Designing a minibinder against a peptidyl-prolyl cis-trans isomerase

The target was a eukaryotic peptidyl-prolyl cis-trans isomerase: MSGIPPDTWQPPTVALETTMGTVVVELYWKHAPRTCKNFAELARRGYYNNTKFHRIIKDFMVQGGDPTGTGRGGASIYGKQFEDELNPELKFTGAGILAMANAGPDTNGSQFFLTLGPTQWLDGKHSIFGRVYQGMGVLNRIGMVETNGQDRPADDIKIVRATVPN

The starting binder was: MSKRERADAIQKELTQRFLKLYRKYPDTPGMTLSPGLEFHEINVEDIELPDDAEEEQKEMVKELKKLLKKLKKAIKKVKKSE

The predicted pose of the binder on its target:
Amino acid sequence: MSGIPPDTWQPPTVALETTMGTVVVELYWKHAPRTCKNFAELARRGYYNNTKFHRIIKDFMVQGGDPTGTGRGGASIYGKQFEDELNPELKFTGAGILAMANAGPDTNGSQFFLTLGPTQWLDGKHSIFGRVYQGMGVLNRIGMVETNGQDRPADDIKIVRATVPN
Amino acid sequence: MSKRERADAIQKELTQRFLKLYRKYPDTPGMTLSPGLEFHEINVEDIELPDDAEEEQKEMVKELKKLLKKLKKAIKKVKKSE
């Protein structure tokens, strides 16, 4: 028994209640089922609760999902890392795209990012597994916060609670 | 400044210059800046500009390549110190 949910469990969304408001993301189960399962199950376990958006780069992306808050942590439900799910139909054409952060091919853990605009140089390099469904205004405000020289928010921005629908 | 803070600062400068190049010259071939777990995966070494590229674009690429060399040295020091 691995603690991995069955393939029939596919919640369509995850709500990220942040210190600046709620962002609801829609998951692309058809295109990236393993990545969606990881993200949804980590959310269900409370793994993302009280985690920081530790790296925010204006006009690029907002990155989080590291329970250590350092940028060096996080693991998947499958183990430390898992394989990419790259689909040529999904491209970084605009803001609000949900994708996995990584350290090269097949190194997905728990860290993810949400785009603040087109970033098509990322096409084929990060698993896209969803998009902002509600709360794009919240995400835009998060993307405008003051950051220090390491792109860390001057005042912490946190996921208070990540939830899946019942 | 810690070795990690130094590497992070170099990565921030490189990222800002990368985004400036993309905004002005979006068709620049061979650009890679990927959000990483610890450091962004960055590759600008393979950028080859046509002979008739604007001098500003050529200079921006030259500076990016210089910063990437600096970042690679800084990351190596971080990994040695753990």
């Amino acid at each position: 028994m691995s603690g991995i949910p069955p393939d029939t469990w596919q919640p369509p969304t995850v709500a990220l209640e942040t210190t600046m408001g709620t962002v609801v993301v829609e998951l692309y189960w058809k295109h990236a089922p393993r990545t969606c399962k990881n993200f949804a199950e980590l959310a269900r376990r409370g793994y993302y609760n009280n985690t920081k958006f530790h790296r925010i780069i204006k006009d690029f992306m907002v990155q989080g999902g590291d329970p250590t808050g350092t940028g060096r942590g996080g693991a998947s439900i499958y183990g430390k890392q898992f394989e990419d799910e790259l689909n040529p139909e999904l491209k970084f054409t605009g803001a609000g795209i949900l994708a996995m952060a990584n350290a090269g091919p097949d190194t997905n853990g728990s860290q993810f990012f949400l785009t603040l605009g087109p970033t098509q140089w990322l096409d084929g390099k990060h698993s896209i597994f969803g998009r902002v469904y509600q709360g794009m205004g919240v995400l835009n405000r998060i993307g405008m916060v003051e950051t220090n020289g390491q792109d860390r928010p001057a005042d912490d921005i946190k996921i208070v609670r990540a939830t899946v629908p019942n | 400044m810690s070795k990690r803070e130094r590497a992070d600062a170099i990565q921030k400068e490189l990222t800002q210059r990368f985004l400036k190049l993309y905004r002005k010259y979006p068709d620049t071939p061979g650009m890679t800046l990927s959000p990483g777990l610890e450091f962004h995966e960055i590759n600008v070494e393979d950028i080859e500009l046509p002979d008739d590229a604007e001098e500003e674009q050529k200079e921006m690429v030259k500076e990016l390549k210089k910063l990437l060399k600096k970042l690679k040295k800084a990351i190596k020091k971080v990994k040695k110190s753990e």

Every structure and outcome here was computed, and none was measured.

We began with R23F, which was expected to leave affinity about the same. The binder's Arg23, in the first helix, lay against the target's Asp59, and phenylalanine did too, suggesting that a positive charge was dispensable there. The starting design remained the current lead.

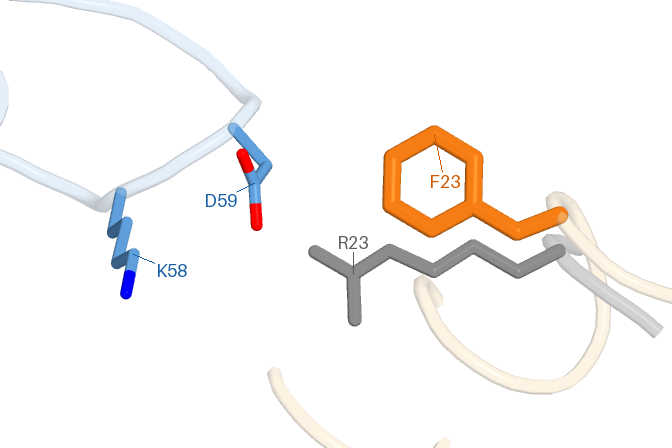
R23F near the target's Lys58 and Asp59, with the old side chain gray, the new one orange and target residues blue. In every panel, a dashed line is a polar contact in that particular model; only those that persist from model to model count as bonds in the text.

K12Y, in the same helix, also made little difference to predicted affinity. Tyrosine kept lysine's contact with the target's Gly149 and Asp151, but gave up the salt bridge to Asp151 and a hydrogen bond to the Asn148 backbone. Those bonds apparently added little, and we kept lysine.

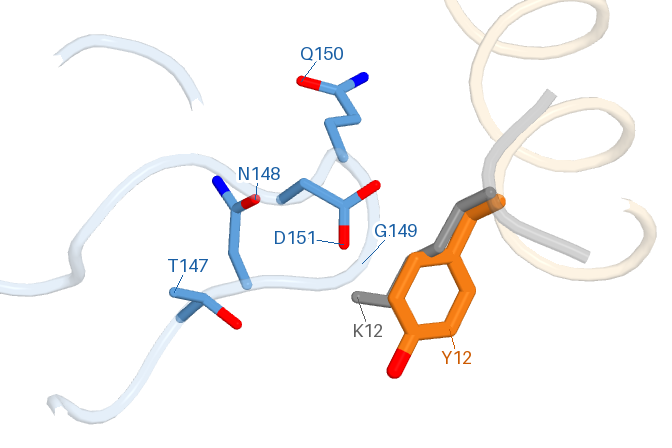
K12Y beside the target's loop from Thr147 to Asp151.

G36N+E38Q was expected to bind about as well as the current lead, and was set aside. Both loop positions kept their backbone hydrogen bonds to the target's Arg55, although position 36 lost its bond to the target's Gln63 and position 38 its bond to Gly71.

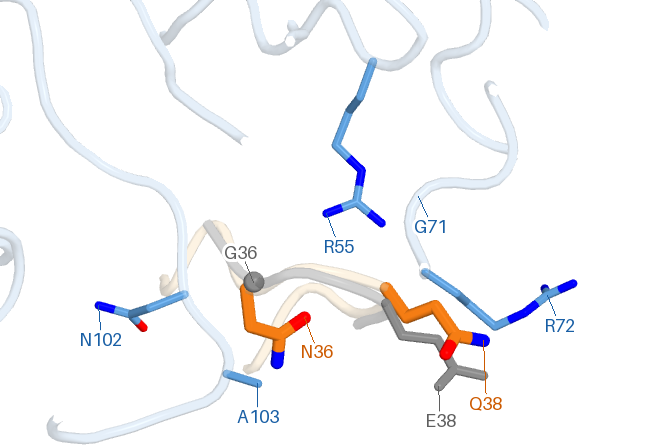
G36N+E38Q with the target's Arg55, Gly71 and Arg72.

With H40K, expected affinity again held level. The binder's His40 had hydrogen-bonded to the target's Arg55 and rested against Ile57, whereas lysine found no lasting partner. This loop side chain therefore seemed to contribute little, and the current lead stood.

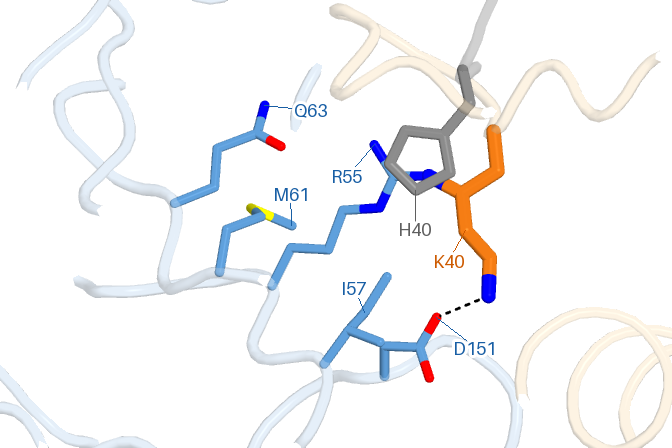
H40K near the target's Arg55 and Ile57.

L33A was expected to be a weaker binder, and was dropped. In the binder's first strand, Leu33 had nestled against the target's Phe60 and Trp121, with a backbone hydrogen bond to the latter. The alanine version could not be placed reliably on the target; perhaps a methyl group was too small to support the strand against these rings.

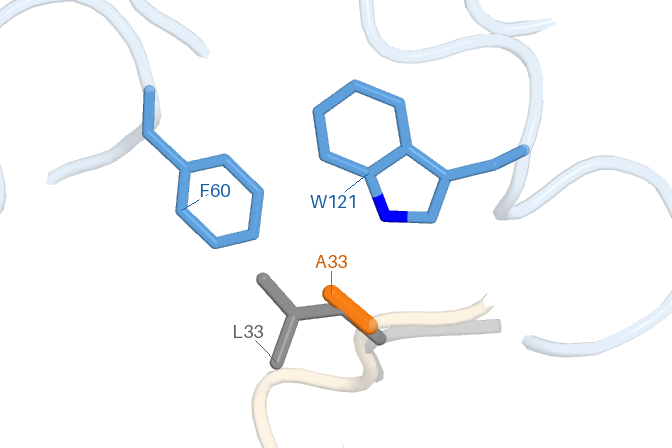
L33A beside the target's Phe60 and Trp121.

E41N was expected to enhance affinity, and gave us a new current lead. Glutamate, in the second strand, had only grazed the target's Gly104, and asparagine just brushed Asn102 through Gly104. Elsewhere, the binder's Asp8 gained a hydrogen bond to the target's Gln150, while the binder's Leu37 lost one to Asn102. These shifts offered no clear explanation.

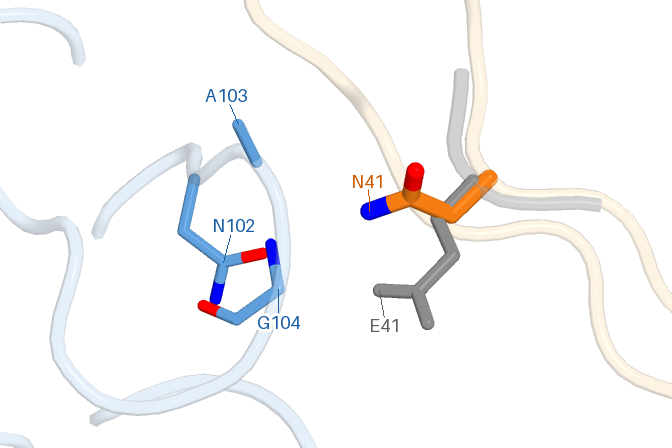
E41N near the target's Asn102, Ala103 and Gly104.

The candidate L19M+F39Y was expected to be a weaker binder, and was discarded. Methionine in the helix touched the target's Phe60 and Trp121 as leucine had, and loop position 39 still only skimmed the target's Arg55. The contacts revealed neither the cause nor the mutation responsible.

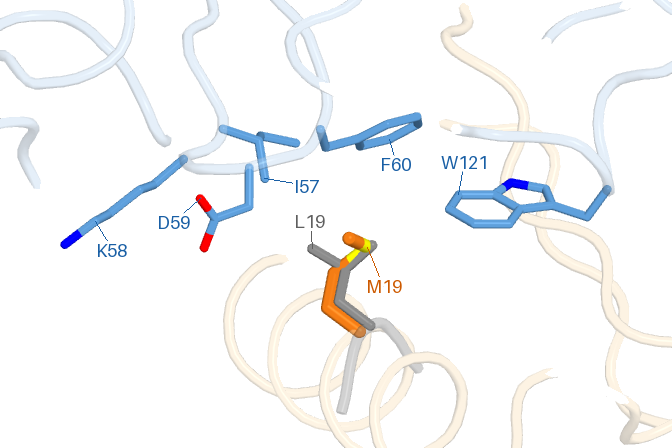
L19M with the target's Ile57, Phe60 and Trp121.

L37F was expected to be a stronger binder. Like leucine, phenylalanine sat against the target's Ala101, Asn102, Ala103 and Gln111, and its backbone now hydrogen-bonded to Arg55. The binder's Asn41 also gained a bond to the target's Asn102 backbone. The broad ring plausibly filled this pocket more fully and steadied the binder's loop. This candidate became the current lead.

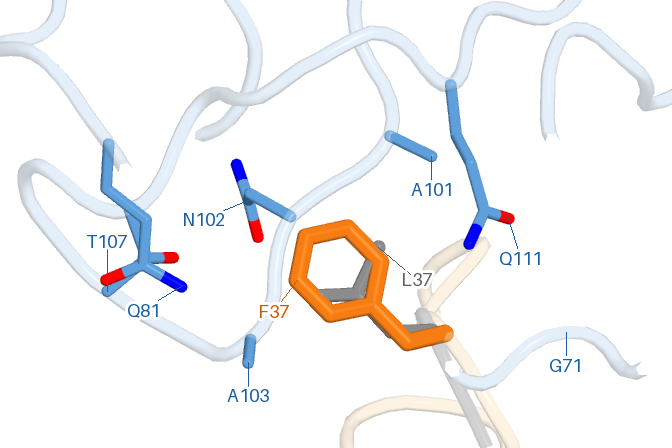
L37F among the target's Ala101, Asn102, Ala103 and Gln111.

Next came F37N+E82W, expected to reduce affinity. Asparagine retained the backbone bond to the target's Arg55 but lost the ring's pocket contacts, and the binder's Glu38 and Asn41 lost hydrogen bonds too. Position 82, at the chain's end, had no stable partner in either form. The vacated pocket was thus the likelier cause, and we kept neither mutation.

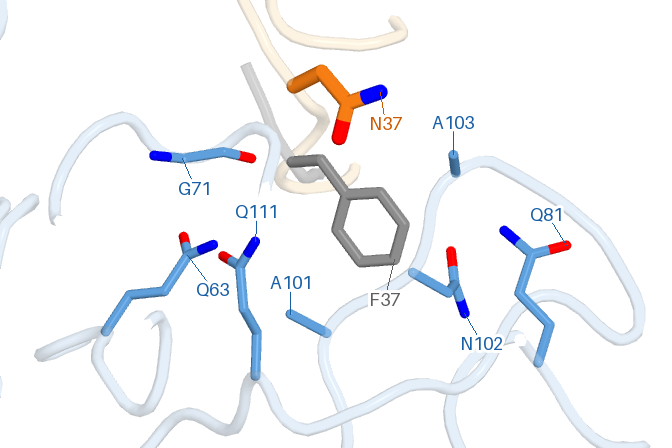
F37N with the target's Ala101, Asn102, Ala103 and Gln111.

Y22F+R23K, both in the first helix, was expected to reduce affinity and was set aside. Phenylalanine met the target's Trp121 as tyrosine had. Arg23 of the binder had by now only faint contact with the target's Asp59, and lysine leaned on Trp121 instead. Nothing here clearly accounted for the decline.

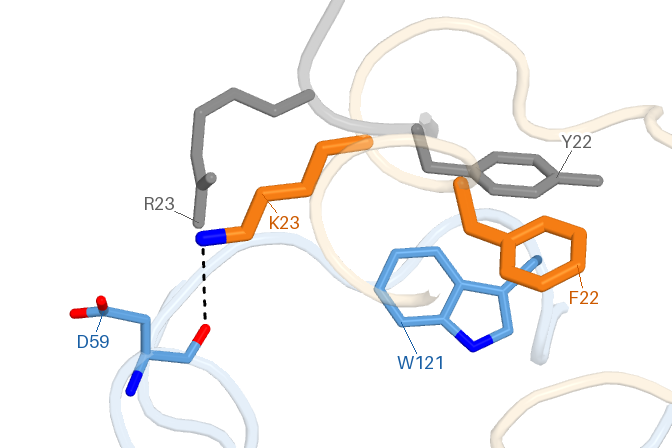
Y22F+R23K beside the target's Asp59 and Trp121.

K12S yielded what was expected to be a stronger binder, and it became the current lead. Lysine's salt bridge to the target's Asp151 gave way to hydrogen bonds from serine to Asp151 and the Gly149 backbone. A short polar side chain may have suited this target loop better than lysine or tyrosine, even though the binder's Asn41 lost contacts elsewhere.

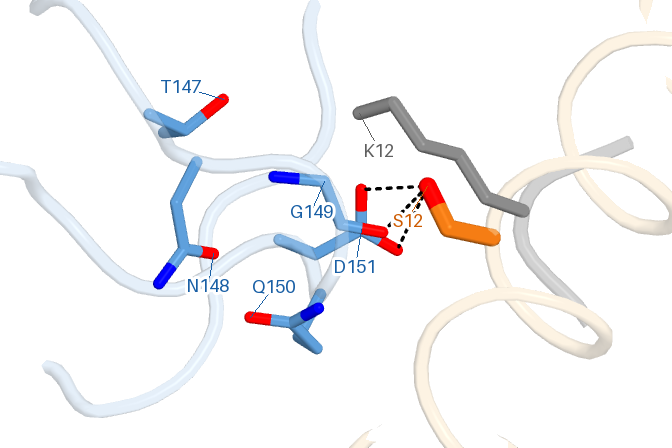
K12S beside the target's Gly149 and Asp151.

S12R+F37D was expected to be a far weaker binder, and was rejected. Arginine traded serine's hydrogen bonds for others to the target's Thr147 and Asn148. Aspartate left the pocket, scarcely reaching the target's Arg55 and Gly71, and the binder's Ser34 lost its bond to the target's His126. Burying a charge is costly, so aspartate was a natural suspect, but neither mutation was tested alone.

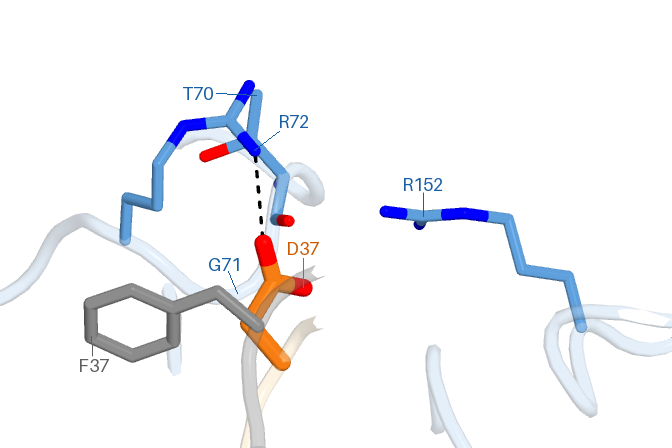
F37D near the target's Gly71 and Arg72, with the old binder laid onto the new pose.

For F37W, no real change in affinity was expected. Tryptophan reached farther, to the target's Gln81 and Gly109, and added hydrogen bonds to the backbones of Ala101, Asn102 and Thr107, while leaving Ala103. The pocket seemed to accept either ring, with extra contacts bringing no predicted benefit, so phenylalanine stayed.

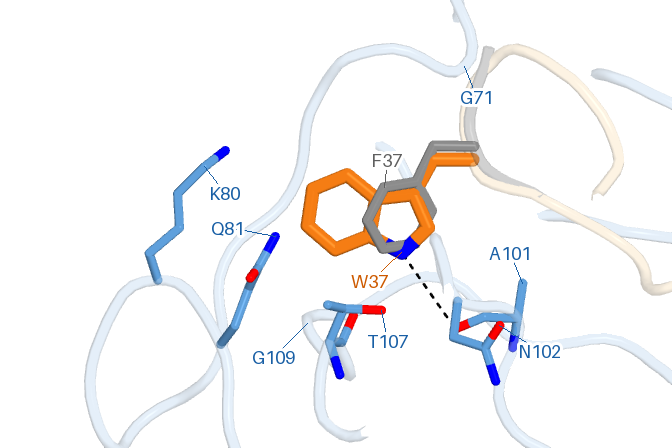
F37W among the target's Gln81, Ala101, Asn102, Thr107 and Gly109.

E5Q was expected to be neutral for affinity, and was not kept. Both side chains, early in the first helix, merely skirted the target's Gln150, so the charge probably mattered little.

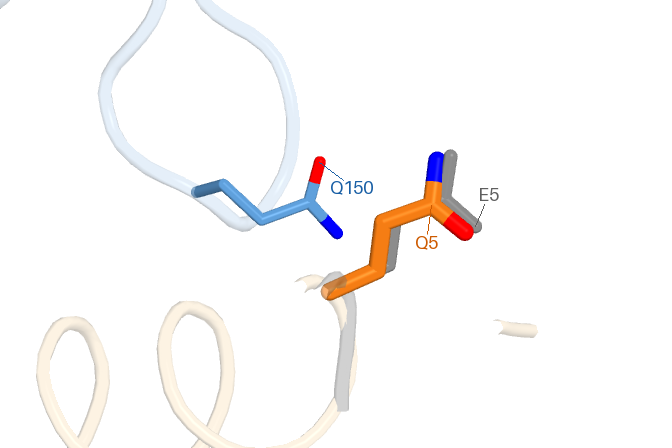
E5Q near the target's Gln150.

L19T+R23K was expected to be a weaker binder than the current lead, which we retained. Leucine had pressed against the target's Phe60 and Trp121, whereas the smaller, more polar threonine lost Trp121 and hardly reached Phe60. Lysine preserved the salt bridge that arginine was then making to the target's Asp59. Lost hydrophobic contact was a plausible cause, although R23K had appeared in another unfavorable pair.

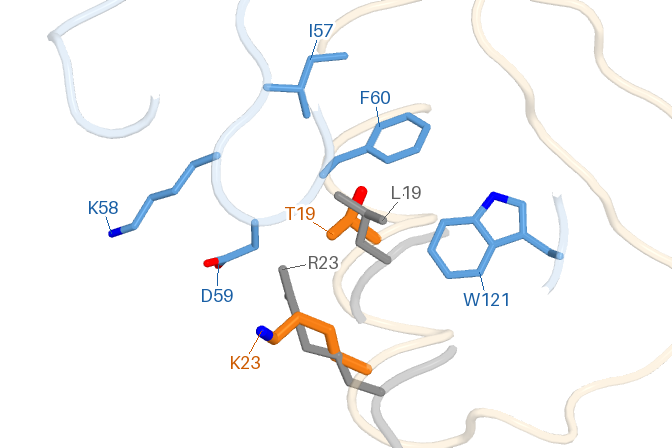
L19T+R23K with the target's Asp59, Phe60 and Trp121.

N41S left expected affinity essentially unchanged, so asparagine remained. Both made only glancing contact around the target's Gly104. Since serine did as well, the earlier gain may have come from removing glutamate's charge or length.

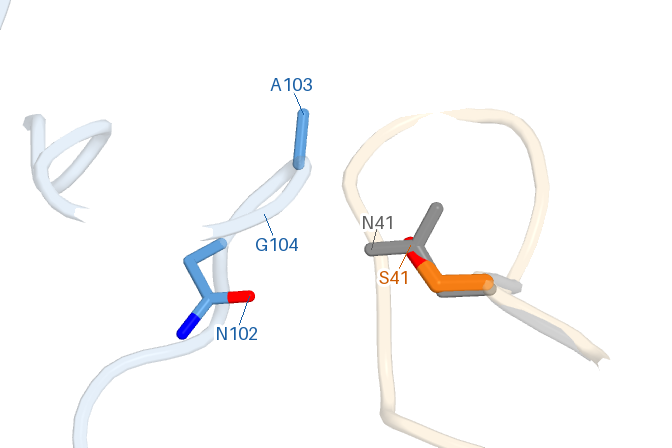
N41S near the target's Ala103 and Gly104.

The pair T32W+L33V, in the first strand, was expected to enhance affinity and was carried forward. Threonine's hydrogen bond to the target's Lys125 was replaced by tryptophan lying against both Lys125 and Trp121. Valine lost leucine's contact with the target's Phe60 but kept the backbone bond to Trp121, and the binder's Asn41 gained bonds to the target's Asn102. The large ring may have buried more surface while valine, unlike alanine, favored a strand, but their contributions were not separated.

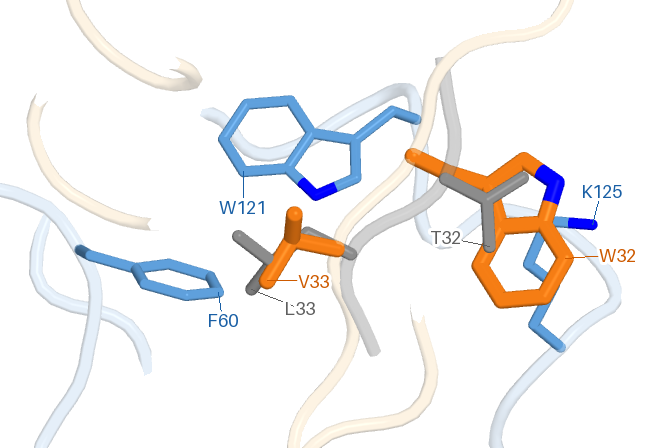
T32W+L33V beside the target's Phe60, Trp121 and Lys125.

S34L was expected to reduce affinity sharply, and was discarded. Serine, in the same strand, had touched and hydrogen-bonded to the target's His126; leucine did neither. Its backbone bonded to the target's Arg55, while the binder's Gly36, Phe37 and Glu38 all lost their bonds to that residue. The bulkier side chain probably pushed the loop out of position.

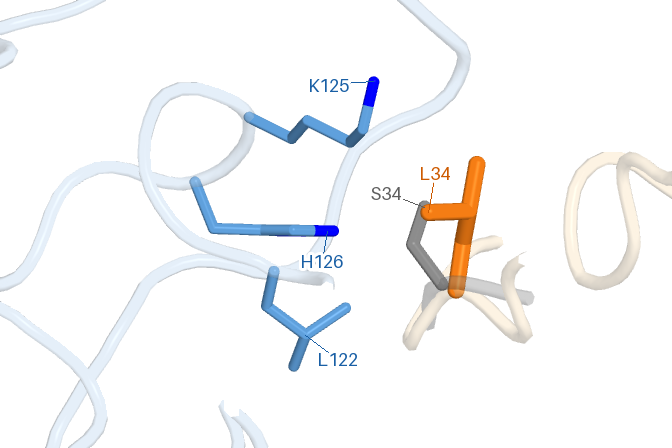
S34L near the target's Leu122, Lys125 and His126.

The best design overall carried K12S+T32W+L33V+L37F+E41N. It had a confidently modelled interface and was expected to be a far stronger binder than the starting design: MSKRERADAIQSELTQRFLKLYRKYPDTPGMWVSPGFEFHNINVEDIELPDDAEEEQKEMVKELKKLLKKLKKAIKKVKKSE

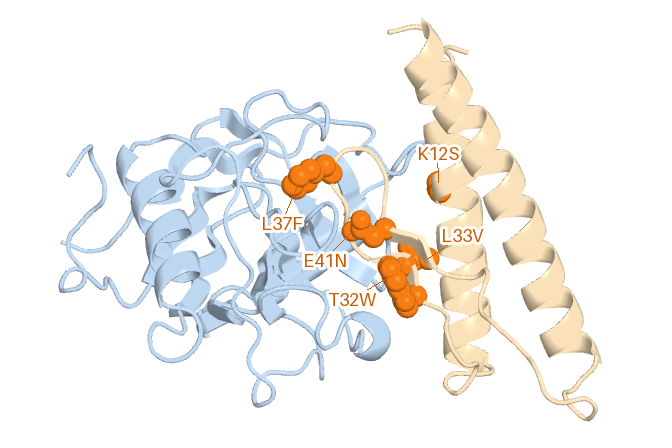
The final complex, with the target pale blue, the binder pale orange and side chains that differ from the start as orange spheres.

So what did this target want? The predictions favored a strand and loop anchored by backbone hydrogen bonds to the target's Trp121, Arg55, Gln63, Gly71 and Asn102. Within that stretch, they favored small, polar Ser34 beside the target's His126 and an aromatic ring at binder position 37, in the pocket by the target's Ala101 and Gln111. The binder's Pro35, never varied, sat among the target's Phe60, Met61, Phe113, Leu122 and His126.

Around the target's Trp121, the predictions favored hydrophobic cover from the binder's Trp32, paired with Val33, and from Leu19, alongside Phe18 and Tyr22. At the edges, they preferred short, neutral, polar residues: serine at binder position 12, and asparagine or serine at 41. They argued against alanine at 33 and leucine's bulk at 34 and, less certainly because the mutations came in pairs, against asparagine or aspartate at 37 and against replacing Leu19.